Interviewer: The target is the heme-degrading domain-containing protein from Alphaproteobacteria, and the binder is a nanobody. Every structure and every binding effect discussed here is computed, scored on interfaces that a model generated, and none is measured.

Target sequence: MTLDDLATEAARLILPEFTEETALRLGLTVADMARPGRLPIVIDIRTPDRTLFHLAMPGSAPLNDLWARRKSNTALKFQMATLHLQAQMDQKGETLAKHGLPSEDYAPNGGAVPIRVRGVGVVACLTVSGLPQVEDHRLAVRALETLITG

Starting nanobody, the first parent sequence: QVQLVESGGGLVQTGGSLRLSCAASGRIDSKYTMGWFRQAPGKEREFVSSIEWGSPYTFYANSVKGRFTISRDNAKNTVYLQMNSLKAEDTAVYYCAAQVDFRGRFDDPKSYDYWGQGTQVTVSS

A model of the two together, with the target as the first chain:
């Protein structure tokens, strides 16, 4: 995906609202998408201070939880999807080290997508960990798309 | 360039089943989403189902959930739509479509780059 593709995608991923009920529905949507293929993923939805949904699907591992946390920290810090941020940094020849962000707590790998509310901004982050990074990202995006009415 | 050819349409009674096939020619890779859309006379083309080529992710319009199943055979470059419990309102021309590079929503016909010519499905009582 190009930077233009990722920017266009981000612009259409805006919810009209986000509540604890929305987070439950979104997390269950990702879980339902993962079941037919038995995808070994971790699903996480959180604000900076609170986890709203966390599920380790069968076959996932504790390392997936670690990566989910590192990715969501990054998406919340930059208010950008991690795949989008990675593409930006790659274009500029930069890494997270430029911003003083330690690799044990942050990762620019795809799979964390900020949850943005119209008129408010980023309020939370949906993170998928356990697939190749583009697939992690796309699962999160597709799940958000199912919640957004046209 | 990708070319898509649908087959398997026809006349079927209410409650019956049909299986549509969409044969793709040309290069299809893991970044493609394949979709089925339908258009009844006088109506706009509407989303039916989609499947990602490189993953098991499938999507369905609410009106067909539980009755239709999308699948793919990567070796044959073919996508299938199994349609069960058919209703009169399923009568339409069914189109196969392909979206390149995840360019847009899975359910937006405007985000699909390649289209087949369509196959007629008619459900009679």

The first candidate carries S55L+F102N, one substitution in CDR2 and one in CDR3. What happens?

Designer: It is strongly favored by the calculation and becomes the parent sequence. The starting nanobody has no dependable modelled placement, so its old contacts can't be described. In the new model, the binder's Leu55 lies against the target's Leu39, Leu131 and Glu135. The binder's Asn102 hydrogen-bonds to Arg138, its backbone does the same to Arg12, and it also rests on Arg138 and Arg142. A greasy side chain beside two leucines and a polar one among arginines is plausible chemistry, but the pair is tested together, so neither gets sole credit.

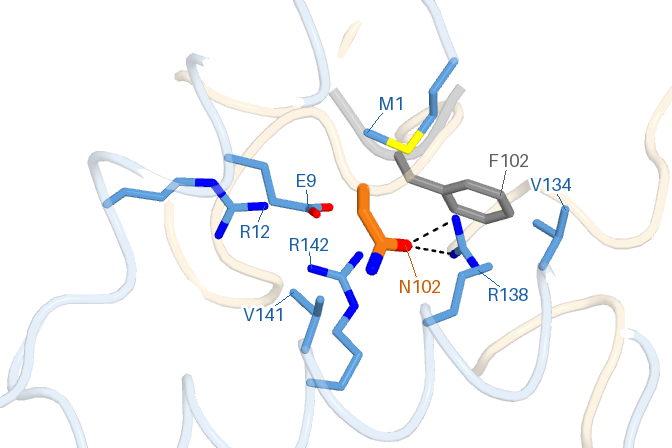
F102N, with the old side chain in gray, the new one in orange and target residues including Arg12, Arg138 and Arg142 in blue. Dashes in these pictures mark polar contacts in a single prediction; only those that persist from model to model count as bonds in the text.

Interviewer: Next is N102F+R105S, both in CDR3. How does it compare?

Designer: The calculation strongly disfavors it, so the parent sequence stays. In the parent, Arg105's side chain hydrogen-bonds to the backbone of the target's Glu145 and Ile148 and lies against Glu145, while Asn102 holds the arginine contacts. The candidate loses any clear placement. Serine is probably too short to replace Arg105's reach, though Phe102 may contribute to the loss as well.

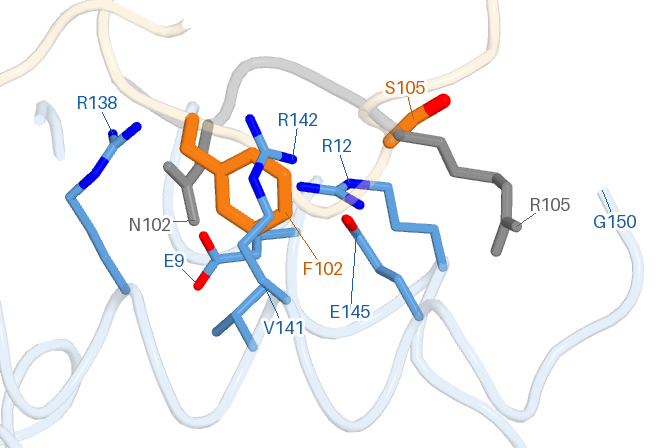
N102F+R105S laid onto the earlier pose, near the target's Arg12, Arg138 and Glu145.

Interviewer: What about N102Q+R105N, which puts amide side chains at the same two positions?

Designer: This one is also strongly disfavored, and the parent sequence is unchanged. Gln102 keeps asparagine's chemical group on a longer chain, yet the modelled complex has no reliable arrangement. Asn105 is shorter than arginine and uncharged, which may cost the contacts at Glu145 and Ile148. The two effects can't be separated.

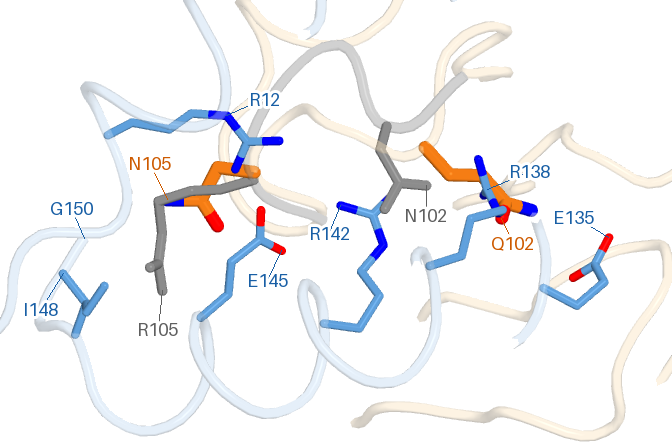
N102Q+R105N laid onto the earlier pose, near the target's Arg138, Arg142, Glu145 and Ile148.

Interviewer: Now D101V+N102E, neighbors in CDR3. One removes a negative charge and the other adds one.

Designer: Strongly disfavored by the calculation; the parent sequence stands. Asp101 rests on the target's Met1 but sits near Asp5, a like charge, so valine might look helpful. Glu102 might look suited to the target's Arg12 and Arg138. Even so, no trustworthy pose emerges, and the parent's contacts don't explain why. Opposite charges alone are evidently not enough here.

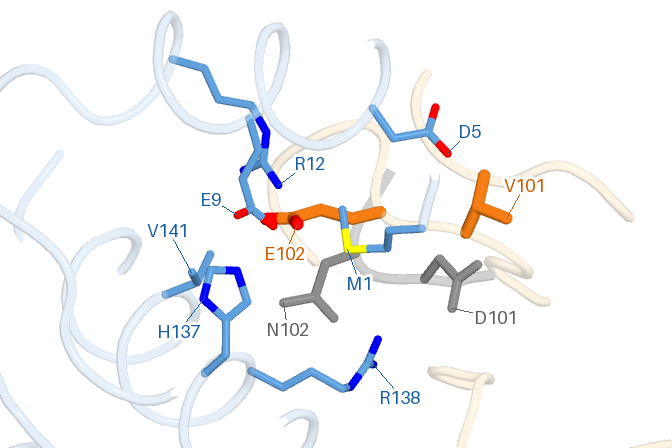
D101V+N102E laid onto the earlier pose, near the target's Met1, Asp5, Arg12 and Arg138.

Interviewer: Does L55N+D101T, spanning CDR2 and CDR3, do anything for the parent?

Designer: It is strongly disfavored, so nothing carries forward. The parent's Leu55 covers the target's Leu39, Leu131 and Glu135, while Asp101 touches Met1. With both changed, the modelled interface is no longer defined. Polar asparagine is likely a poor match for the two leucines, but Thr101 may share the blame.

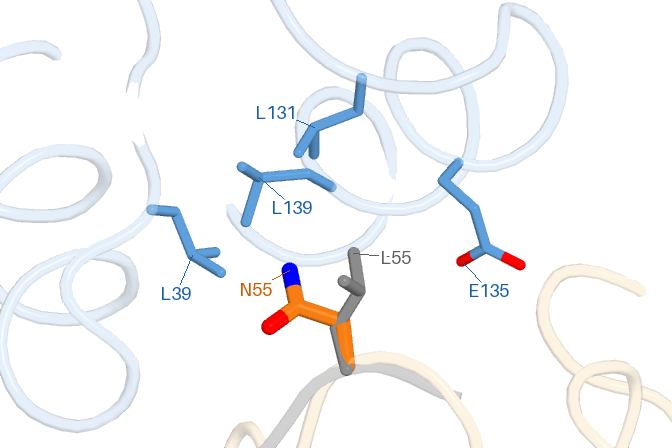
L55N laid onto the earlier pose, near the target's Leu39, Leu131 and Glu135.

Interviewer: And K31R+L55G, in CDR1 and CDR2?

Designer: The calculation strongly disfavors this candidate too, and the parent sequence remains. Lys31 uses its backbone to hydrogen-bond to the target's Arg138, and arginine keeps the positive charge. Glycine at 55 has no side chain to cover the leucines, which is the likelier reason that the pose is lost. The pairing leaves that unproven.

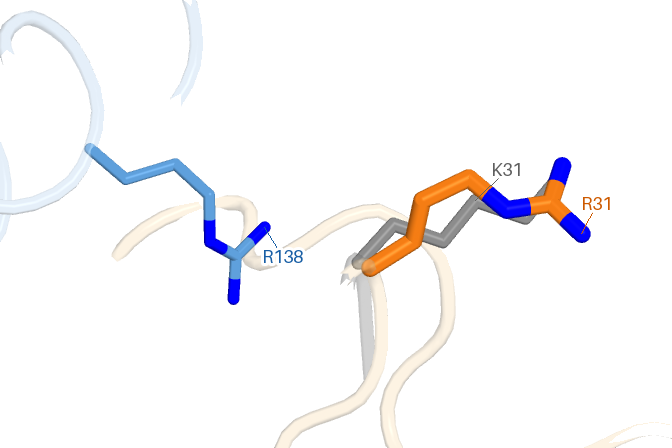
K31R laid onto the earlier pose, near the target's Arg138.

Interviewer: Consider S30D+G104A, a CDR1 change with a small CDR3 one.

Designer: Small as it looks, it is strongly disfavored, and the parent sequence is kept. Ser30 only grazes the target's Glu135 and Arg138. Gly104 makes a backbone hydrogen bond to Arg142. No settled placement survives the two changes. Alanine's extra methyl group may not fit at 104, although Asp30 could also matter.

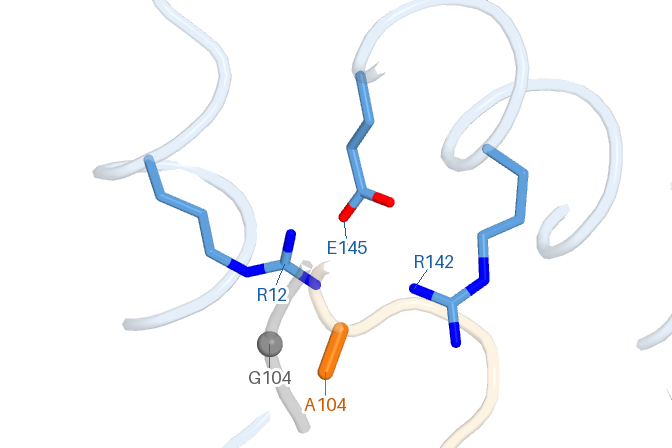
G104A laid onto the earlier pose, near the target's Arg12, Arg142 and Glu145.

Interviewer: R103Y+G104E changes adjacent CDR3 residues. What is the prediction?

Designer: Again, strongly disfavored; the parent sequence holds. Arg103 makes only slight contact with the target's Arg12, whereas Gly104 has its backbone bond to Arg142. Glutamate puts a large side chain where glycine has none, and the model no longer finds a convincing pose. That fits a tight space at 104, with Tyr103 as a second possible cause.

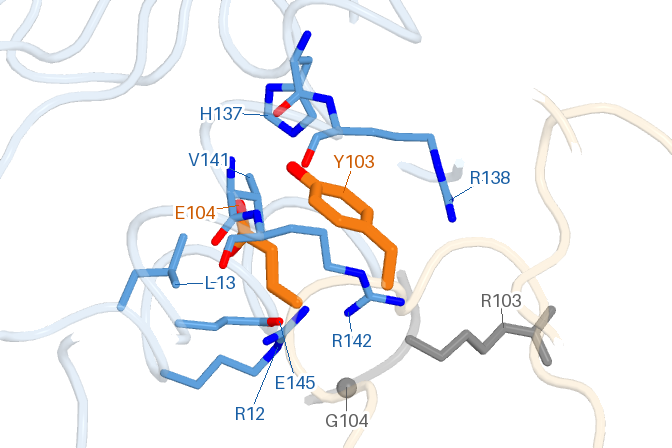
R103Y+G104E laid onto the earlier pose, near the target's Arg12, Arg138 and Arg142.

Interviewer: The next candidate is P56V+N102Y, in CDR2 and CDR3.

Designer: It is favored by the calculation, and both substitutions enter the parent sequence. Val56 lightly touches the target's Pro36 and Gly37, where proline met only Pro36. Tyr102 still lies against Arg138 and Arg142 but gives up asparagine's hydrogen bonds to Arg12 and Arg138. Elsewhere, Thr33 and Glu52 lose their links to Arg138, and Asp101 leaves Met1. The broad aromatic ring against the arginines may repay those losses, but Val56 can't be ruled out as a contributor.

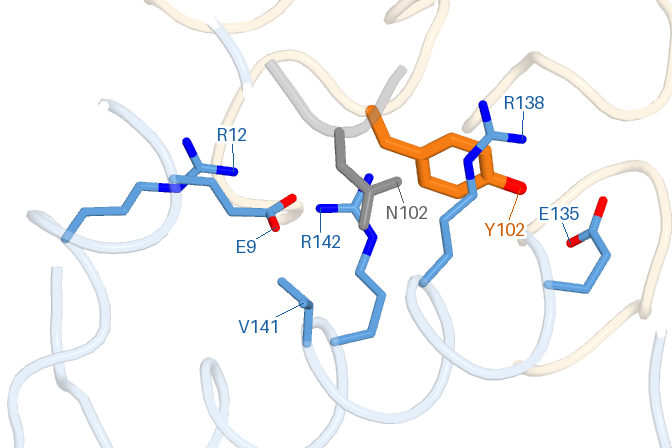
N102Y, near the target's Arg12, Arg138 and Arg142.

Interviewer: K31S+Y102N then takes position 102 back to asparagine, with a CDR1 change alongside. Where does that land?

Designer: It is disfavored, though the pose survives, and the parent sequence keeps Tyr102. Neither Lys31 nor Ser31 has a lasting contact with the target. Asn102 rests on Arg138 and hydrogen-bonds to Arg142, but it offers less surface than tyrosine, a plausible reason for the drop. The binder's Glu52 also loses its salt bridge with Arg142 and sits near Glu135, a like charge.

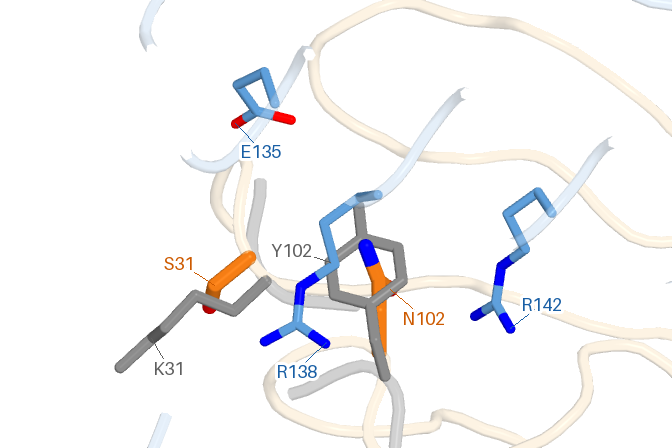
K31S+Y102N, near the target's Glu135, Arg138 and Arg142.

Interviewer: How does S30L+F106R fare, in CDR1 and CDR3?

Designer: It is strongly disfavored by the calculation, and the parent sequence stays. Phe106 lies against the target's Arg142, Glu145 and Thr146, while Ser30 has only slight contact with Glu135 and Arg138. The candidate has no dependable placement. Arginine replaces an aromatic surface with a positive charge close to Arg142, which may repel it. Leu30 comes along, so the cause isn't isolated.

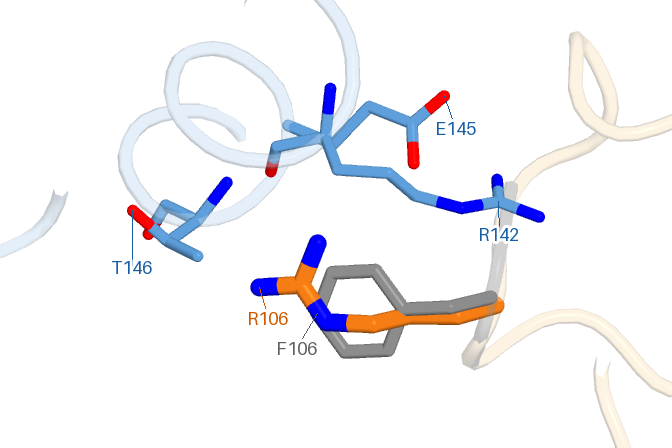
F106R laid onto the earlier pose, near the target's Arg142, Glu145 and Thr146.

Interviewer: What of Y57F+D101F, which puts phenylalanine in both CDR2 and CDR3?

Designer: The calculation disfavors it, so neither change is adopted. Phe57 keeps tyrosine's contacts with the target's Met33, Leu139 and Arg142. Phe101 even gains, resting on Met1 and Arg138 and adding a backbone hydrogen bond to Arg142. Other links to Arg138 appear as well, although Tyr102 no longer rests on that residue. On balance, the contacts don't explain the poorer result.

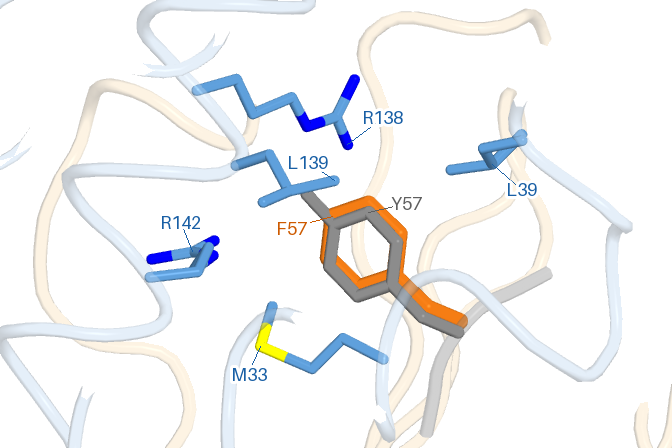
Y57F, near the target's Met33, Leu139 and Arg142.

Interviewer: F59Y+D107S adds a hydroxyl in CDR2 and removes a charge in CDR3. What follows?

Designer: It is strongly disfavored, and the parent sequence doesn't move. Phe59 sits against the target's Met33, Arg142 and Thr146; Asp107 has no lasting contact. The modelled arrangement falls apart with both changes. Tyrosine's added polar group may be unwelcome at 59, but Ser107 prevents a firm conclusion.

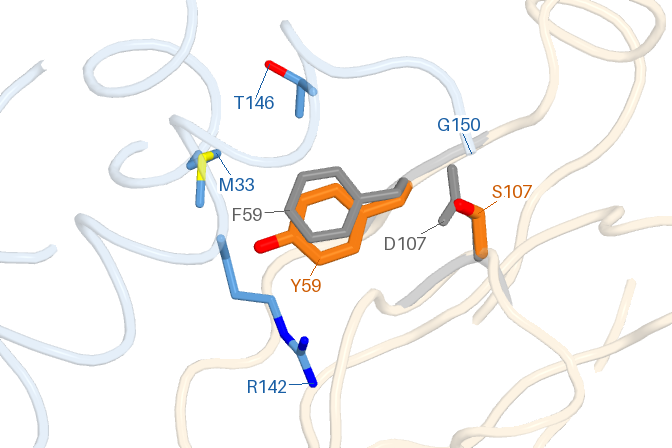
F59Y+D107S laid onto the earlier pose, near the target's Met33, Arg142 and Thr146.

Interviewer: Then Y57V+D101Q, returning to two positions already discussed.

Designer: The calculation is neutral: neither favored nor disfavored, so the parent sequence is retained. Val57 keeps the target's Met33 but drops Leu139 and Arg142. Gln101 merely brushes Met1, without Asp101's slight contact with Arg138. The model seems to tolerate a smaller greasy side chain at 57, unless one change offsets the other.

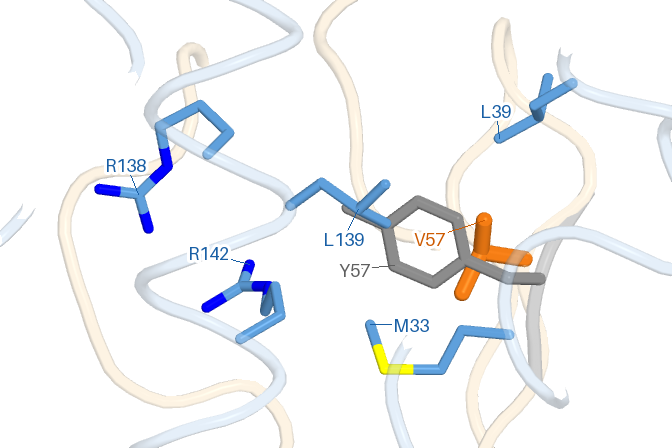
Y57V, near the target's Met33, Leu139 and Arg142.

Interviewer: And E52D+D107Y, in CDR2 and CDR3?

Designer: It is strongly favored by the calculation, and both substitutions are carried forward. Tyr107's side chain hydrogen-bonds to the backbone of the target's Glu145 and Ile148 and lies against Glu145, where Asp107 had no lasting contact. Asp52 loses Glu52's salt bridge with Arg142. Arg105 now reaches the backbone of Arg12 instead of Glu145, and Tyr102's backbone also bonds to Arg12. Tyrosine's ring and hydroxyl plausibly drive the gain, but Asp52 is not tested apart from it.

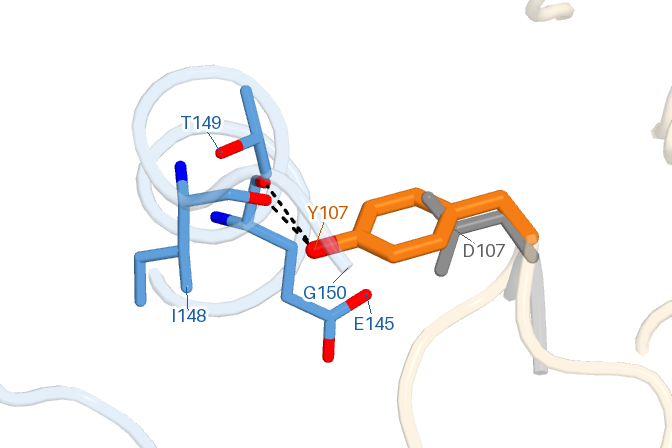
D107Y, near the target's Glu145, Ile148 and Thr149.

Interviewer: Which sequence is best overall?

Designer: This last one, strongly favored over the starting nanobody and now with a clear predicted interface. It combines E52D, S55L, P56V, F102Y and D107Y.

Final sequence: QVQLVESGGGLVQTGGSLRLSCAASGRIDSKYTMGWFRQAPGKEREFVSSIDWGLVYTFYANSVKGRFTISRDNAKNTVYLQMNSLKAEDTAVYYCAAQVDYRGRFYDPKSYDYWGQGTQVTVSS

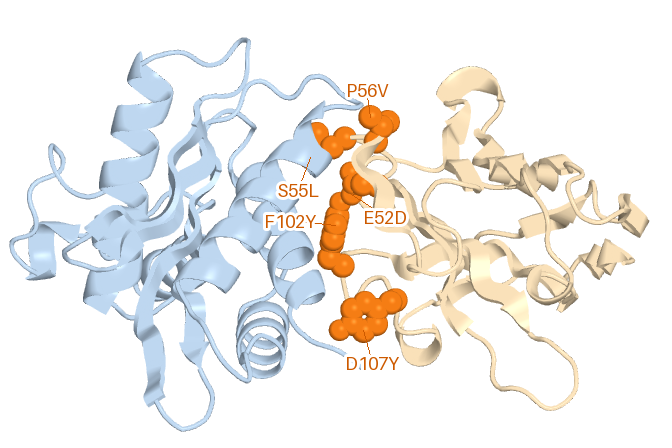
The whole final complex, with the target in pale blue, the binder in pale orange and the side chains that differ from the start as orange spheres.

Interviewer: So what does this target want from a binder?

Designer: The predictions favor a greasy CDR2 and an aromatic, partly polar CDR3. At 55, leucine suits the target's Leu39 and Glu135; asparagine and glycine both fail, each in company. Phenylalanine at 59 covers Met33, Arg142 and Thr146, and tyrosine there looks risky. Position 57 is more forgiving, since valine comes out level.

In CDR3, tyrosine at 102 lies against Arg138 and Arg142. Asparagine is workable but weaker in prediction, while phenylalanine, glutamine and glutamate all appear in failed pairs. Position 104 appears to need glycine, 105 a long arginine, and 106 an aromatic rather than a positive charge. Tyrosine at 107 reaches the backbone of Glu145 and Ile148.

What to avoid, then, is shortening Arg105, adding bulk at 104, or trusting charge pairing alone: the best design gives up a salt bridge. Since every candidate changes two positions at once, these remain leads to test singly, not settled rules.